Designing an antibody Fv against a lipocalin-like protein

The target is a lipocalin-like domain-containing protein from Bacteroidota.

Target sequence: MKKSFFSLPLLLAALSFTACKKDPTFEERIVGEWRSVNVKLNDNDVTSYFSLDLELQSDKDFKATLNTVNLVTGKSETTNPRGEWEADNASQEFDLTYSDTGETETYEVLEFTGEEMIVETLQGNDIIEITFERVDE

Starting heavy (HC) and light (LC) variable domains, each numbered sequentially: VH: EVQLVQSGAEVKKPGESLKISCKGSGYISDYVIMGWVRQMPGKGLEWMGFIKMRSLRTNYAPSFQGQVTISADKSISTAYLQWSSLKASDTAMYYCARKERGKPGDEFESWGQGTLVTVSS VL: DIQMTQSPSSLSASVGDRVTITCRASQSVSNKLAWYQQKPGKAPKLLIYAASSLQSGVPSRFSGSGSGTDFTLTISSLQPEDFATYYCQQSYEAPLTFGQGTKVEIK

Predicted structure:
Amino acid sequence: MKKSFFSLPLLLAALSFTACKKDPTFEERIVGEWRSVNVKLNDNDVTSYFSLDLELQSDKDFKATLNTVNLVTGKSETTNPRGEWEADNASQEFDLTYSDTGETETYEVLEFTGEEMIVETLQGNDIIEITFERVDE
Amino acid sequence: EVQLVQSGAEVKKPGESLKISCKGSGYISDYVIMGWVRQMPGKGLEWMGFIKMRSLRTNYAPSFQGQVTISADKSISTAYLQWSSLKASDTAMYYCARKERGKPGDEFESWGQGTLVTVSS
Amino acid sequence: DIQMTQSPSSLSASVGDRVTITCRASQSVSNKLAWYQQKPGKAPKLLIYAASSLQSGVPSRFSGSGSGTDFTLTISSLQPEDFATYYCQQSYEAPLTFGQGTKVEIK
């Protein structure tokens, strides 16, 4: 049993009442594991060529699994990028900064239901839209 | 160092349309946010909303949603504030402000000189 | 919406005085709190960002402190050019909100 949560029944009950009033921030809401279920490049469905599993951790680390298919060679590739993430609650955006390159990608959250998150990022003149679903345990 | 230059003062009648501008002199990166602030005569500062220069999507404070339109033209580093039908209560000073997302100075550090809008019959 | 409440609404102080202005947020804004100075007829000027960081070009007599809900702007030795209205503003989440302002008069 976790001592901080279950050491005294009356104390735990009081803490439960106190803790349930606040709405979570955007940053708090996006923490978790996310799996791409749709990927669009300039409004074209390219889900068969790209999938992304993204874990946004509460300590501001991220881990991802990116599967891609090269359209010219037909070769598929899996990579596991990682790094740190930051969120801006006011603009509802988050940044992924990759540990290996130091490069940063910015994602704008277009829609968020708690279980589904639709994001957009720009790559040069290309618009990439990803629909994520939250991964349950 | 970014300078923001706003369009000049306006004297209008109720019901007229108006579009005022805010032009920046610096780089427009994907991380720039341009905001608009109203100051009614003798009153404090009020956020109206902002536009994200990356996506051109807007966020409005609730009391301004549907009352004004915020837009931008990235090619000329310019943000706009626009009314389709002015009211006398729109008489105020309007400021634009610019921030760039980043750890230090992630606040609106550059401000335009203001545009005085007077709406009277 | 996060409401920002400044205290006092106005004050009068002499040159050389230590001046303290407080700002309370209705919920935590972490350190996403800025202080602005506005002189009559001029645009606001950023003084302090991230609750306690001094903006470039701002005199060192200005300082900010606090985190979460309670914040303070301090002028360690008031100068004649510090006559102005001061605003706190949170940028933690939209809509962005200002405090109502504190007018500082030098007498």

All structures and binding outcomes here are computed predictions, not measurements.

How does a candidate carrying HC R57N compare with the starting design? Its predicted affinity is about the same, so the starting design stays. In CDR-H2, HC Arg57 packs on target Glu108 and Leu110 and forms salt bridges with Glu108 and Glu120, whereas asparagine only grazes Leu110. HC Arg54 takes up a bridge to target Glu120 and HC Asp30 settles against target Leu122, which may offset the loss.

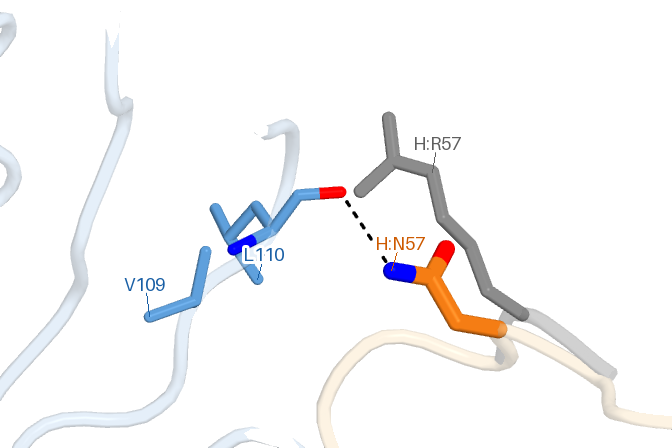
HC R57N near target Val109 and Leu110, with the old binder laid onto the new pose, the old side chain gray, the new one orange and target residues blue. These views use one predicted model apiece and draw its polar contacts as dashes; only those that persist from model to model count as bonds in the text.

Does HC D30P push affinity up or down? Up, by prediction, and it becomes the best design so far. HC Asp30 in CDR-H1 has no stable contact, while proline packs on target Leu122, and HC Arg54 gains a salt bridge to target Glu120. A nonpolar ring plausibly suits leucine better than a carboxylate does.

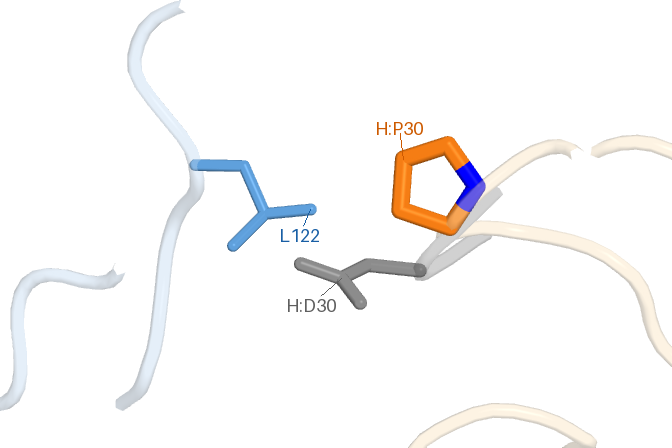
HC D30P beside target Leu122, with the old binder laid onto the new pose.

How would binding shift with HC R101K and D106K, both in CDR-H3? It is predicted to weaken, and the pair is dropped. HC Arg101 forms salt bridges with target Asp88, Glu93 and Asp95, but lysine keeps only Glu93. HC Asp106 sits near the like charge of target Asp88, yet its lysine replacement finds no lasting partner. The lost bridges may matter, though neither mutation is tested alone.

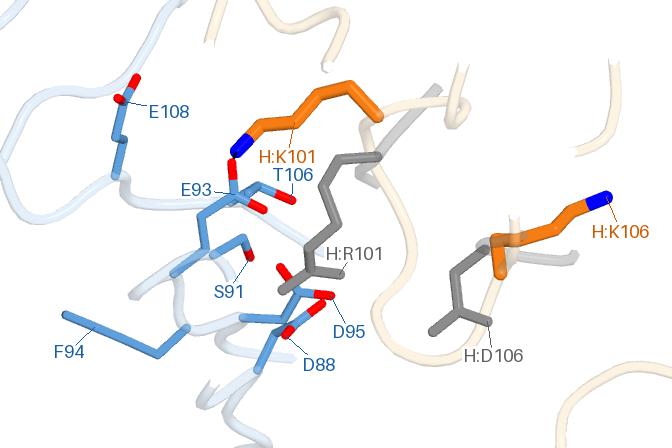
HC R101K and D106K with target residues including Asp88, Glu93 and Asp95.

With HC Y31W and R101K, does the binder hold the target any differently? Yes, it is predicted to hold on better, and both mutations are carried forward. HC Tyr31 packs on target Thr106, and the larger tryptophan also reaches Thr121 and Leu122. HC Lys101 gives up target Asp88 but bridges to Glu93 and Asp95 and packs on Thr106. Lysine is evidently workable here, and the broader aromatic contact may help, but the credit cannot be divided.

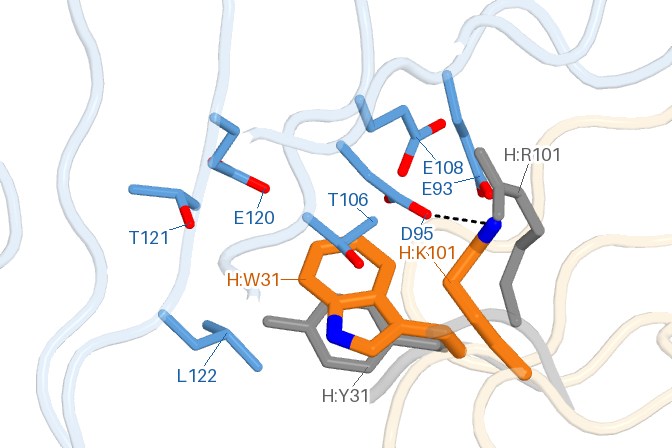
HC Y31W and R101K with target residues including Glu93, Asp95, Thr106, Thr121 and Leu122.

Could HC F50I weaken the interaction? Yes, the predicted loss is large, and phenylalanine stays. HC Phe50 in CDR-H2 only brushes target Ala90 and Ser91, while isoleucine packs on both. Hydrogen bonds to the target backbone appear elsewhere, although HC Lys52 trades its salt bridge with target Glu93 for packing. These contacts do not readily explain so large a fall.

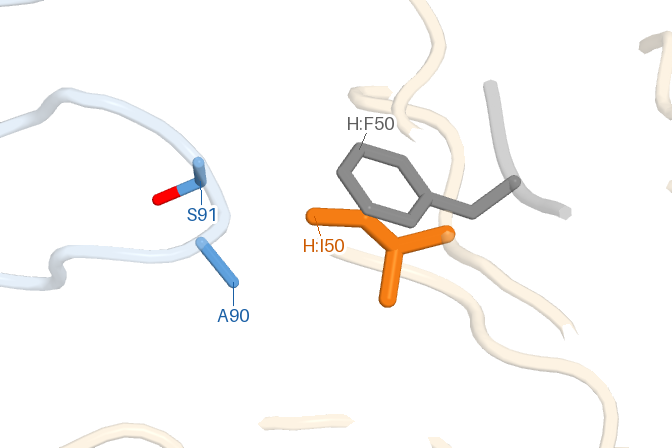
HC F50I beside target Ala90 and Ser91.

Which direction does binding move with LC Y92L and E93N, in CDR-L3? Downward in the prediction, so neither is kept. LC Tyr92 packs on target Thr25, and its backbone hydrogen-bonds to Asn89. Leucine keeps the hydrogen bond but loses the packing. LC position 93 makes only glancing contacts with either side chain. Losing the aromatic ring is a plausible cause, though the mutations are not separated.

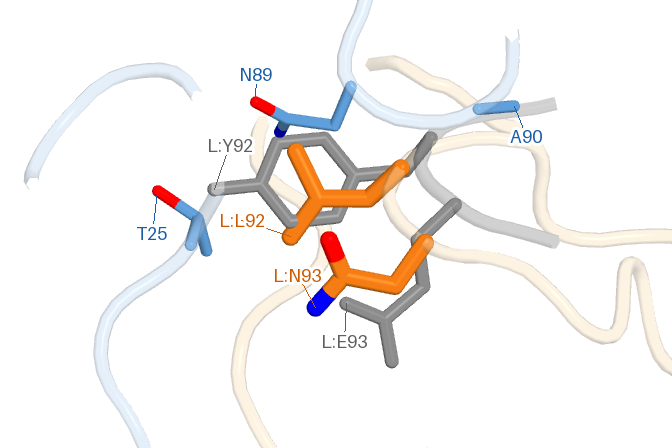
LC Y92L and E93N near target Thr25, Asn89 and Ala90.

How does HC S55H compare with the best design so far? Its predicted binding falls far short, and it is set aside. HC Ser55 in CDR-H2 hydrogen-bonds to target Glu108. With histidine, the complex has no reliable modelled arrangement, so new contacts cannot be read. The imidazole ring may fit poorly here, but that is conjecture.

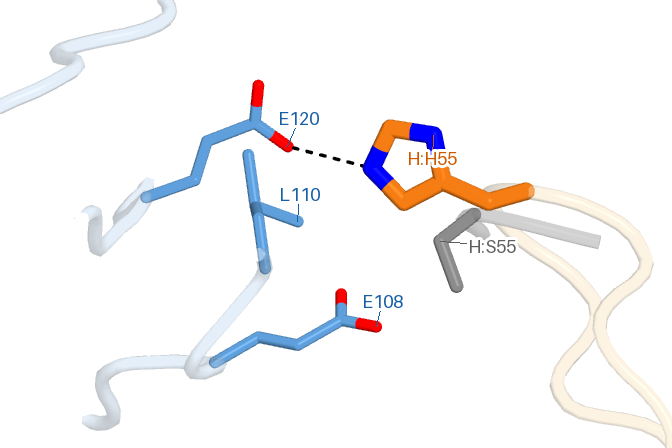
HC S55H with target Glu108, Leu110 and Glu120.

Does HC R57I raise or lower affinity? It raises predicted affinity, giving a new best design so far. By this stage HC Arg57 has lost its original salt bridges and simply packs on target Leu110. Isoleucine does the same, and HC Arg54 gains packing on target Ile127. A hydrophobic side chain probably suits this leucine better than a long charged one.

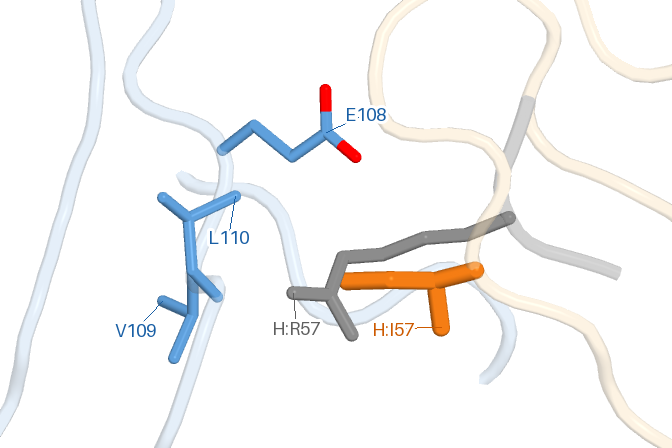
HC R57I near target Glu108, Val109 and Leu110.

What happens to binding if the binder takes on HC W31Y and S55I? It is expected to strengthen, and both mutations are adopted. The restored HC Tyr31 packs on target Thr106, Glu108 and Leu122, just as tryptophan does in the preceding best design. HC Ile55 exchanges serine's hydrogen bond for packing on target Glu108 and Leu110. HC Arg54 leaves target Ile127 and gains a salt bridge with Glu108. Added hydrophobic cover on Leu110 may help, though neither mutation is isolated. The serine hydrogen bond seems dispensable, so its loss alone is unlikely to explain the histidine result.

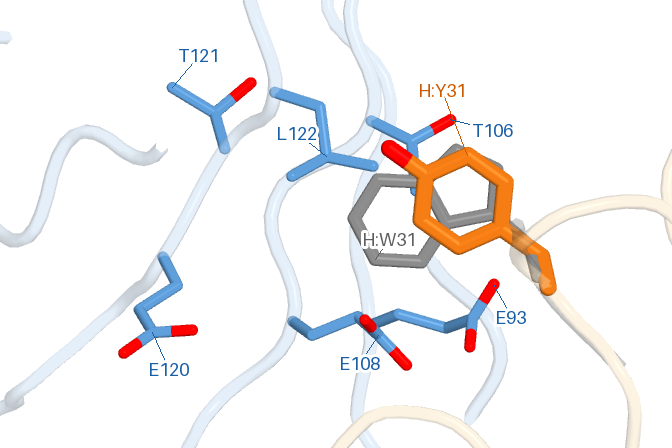
HC W31Y with target residues including Thr106, Glu108 and Leu122.

If we swap in HC R54I and K101S, does the grip change? Yes, it is predicted to loosen greatly, and the candidate is discarded. HC Arg54 bridges to target Glu108 and Glu120 and packs on Leu122, while HC Lys101 bridges to target Glu93 and Asp95. Neither replacement can form a salt bridge, and no trustworthy pose emerges. Removing positive charge opposite this acidic surface is a likely cause, with each mutation's share unknown.

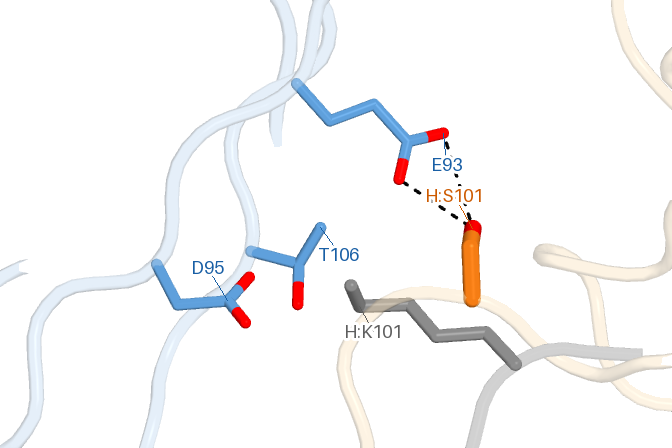
HC K101S with target Glu93, Asp95 and Thr106.

Could HC I57V together with LC A94D weaken the interaction? Yes, the pair is predicted to weaken it sharply and is not kept. HC Ile57 packs on target Leu110, which the shorter valine scarcely reaches. LC Ala94 packs on target Ala90, whereas aspartate only skims Asn89 and Ala90, and LC Tyr92 loses target Thr25. Either the shortened side chain or the new negative charge could be responsible, or both.

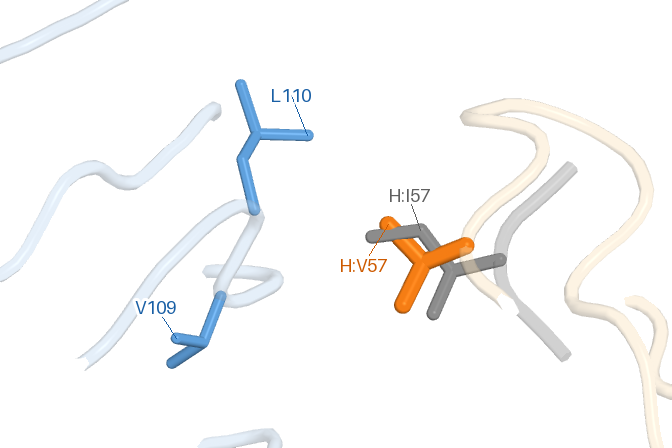
HC I57V beside target Val109 and Leu110.

Which way does binding move with HC F50V? Steeply downward in the prediction, so phenylalanine again stays. Valine loses even the light touch on target Ala90 and Ser91. HC Lys52 gains contacts with target Ser91 and Gln92 but loses its packing and salt bridge with Glu108. Both isoleucine and valine fare badly and alter the contacts of HC Lys52, suggesting that the phenylalanine ring supports the surrounding binding site.

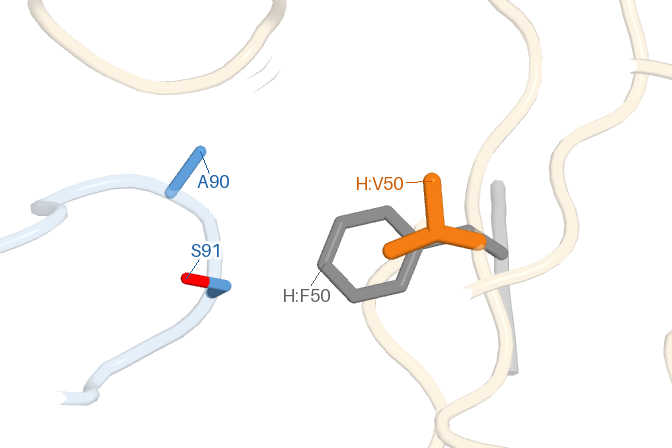
HC F50V near target Ala90 and Ser91.

How does HC I57R compare with the best design so far? It falls short in predicted affinity, and isoleucine is retained. Arginine gives up packing on target Leu110, instead hydrogen-bonding to the Ser91 backbone and to Gln92, on which it also packs. These polar contacts apparently do not repay the lost hydrophobic one, in keeping with the earlier gain from isoleucine.

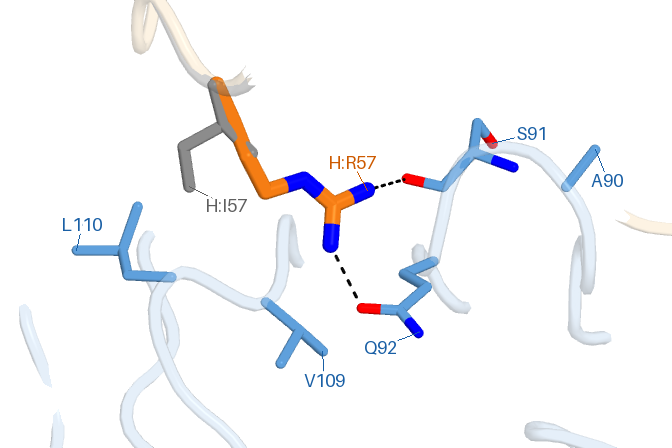
HC I57R with target residues including Ser91, Gln92 and Leu110.

Do LC S91L and Y92R push affinity up or down? Down, by prediction, and both are left out. LC position 91 barely meets target Ala90 as either serine or leucine. LC Arg92 forms a salt bridge with target Glu27 but loses tyrosine's packing on Thr25 and the backbone hydrogen bond to Asn89. Both candidates that replace this tyrosine fare worse, hinting at its value, although each carries another mutation.

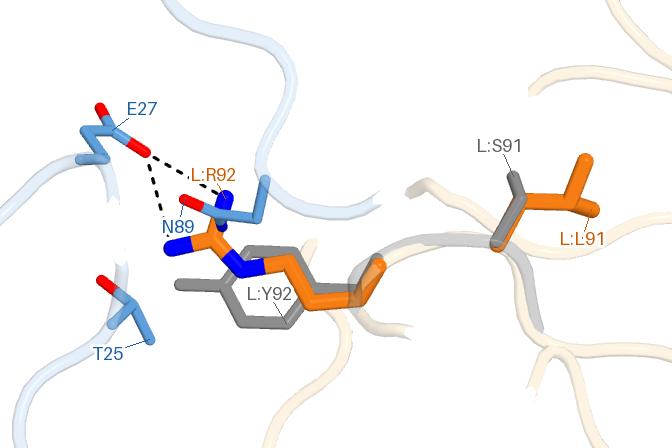
LC S91L and Y92R near target Thr25, Glu27 and Asn89.

The best design overall comes from the HC W31Y and S55I candidate. It differs from the start by HC D30P, S55I, R57I and R101K, and is predicted to bind far better, with a confidently modelled interface.

Final sequences: VH: EVQLVQSGAEVKKPGESLKISCKGSGYISPYVIMGWVRQMPGKGLEWMGFIKMRILITNYAPSFQGQVTISADKSISTAYLQWSSLKASDTAMYYCARKEKGKPGDEFESWGQGTLVTVSS VL: DIQMTQSPSSLSASVGDRVTITCRASQSVSNKLAWYQQKPGKAPKLLIYAASSLQSGVPSRFSGSGSGTDFTLTISSLQPEDFATYYCQQSYEAPLTFGQGTKVEIK

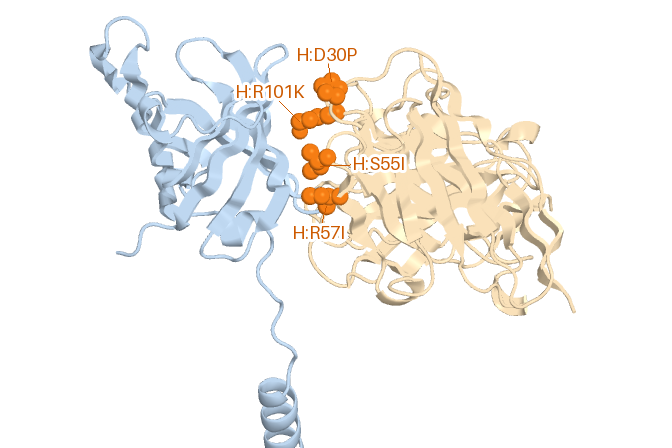
The whole final complex, with the target pale blue, the binder pale orange and side chains that differ from the start as orange spheres.

The predictions favor positive charges facing the target's acidic residues: HC Lys52 at Glu93 and Glu108, HC Arg54 at Glu108 and Glu120, HC Lys99 at Asp88, and HC Lys101 at Glu93 and Asp95. Alongside these, they favor nonpolar packing, with HC Ile55 and Ile57 on target Leu110, HC Pro30 on target Leu122, and an aromatic at HC position 31 across target Thr106 and Leu122. At the light chain's edge of the site, LC Tyr92 meets target Thr25 and Asn89, LC Glu93 pairs with target Lys22, and the small LC Ala94 rests on target Ala90.

The predictions disfavor replacing HC Phe50 with isoleucine or valine, putting histidine at HC position 55, and returning arginine to HC position 57. On the less certain evidence of paired mutations, they also disfavor removing the charges at HC positions 54 and 101, introducing lysine at HC position 106, shortening HC Ile57, replacing LC Tyr92, and placing an acid at LC position 94.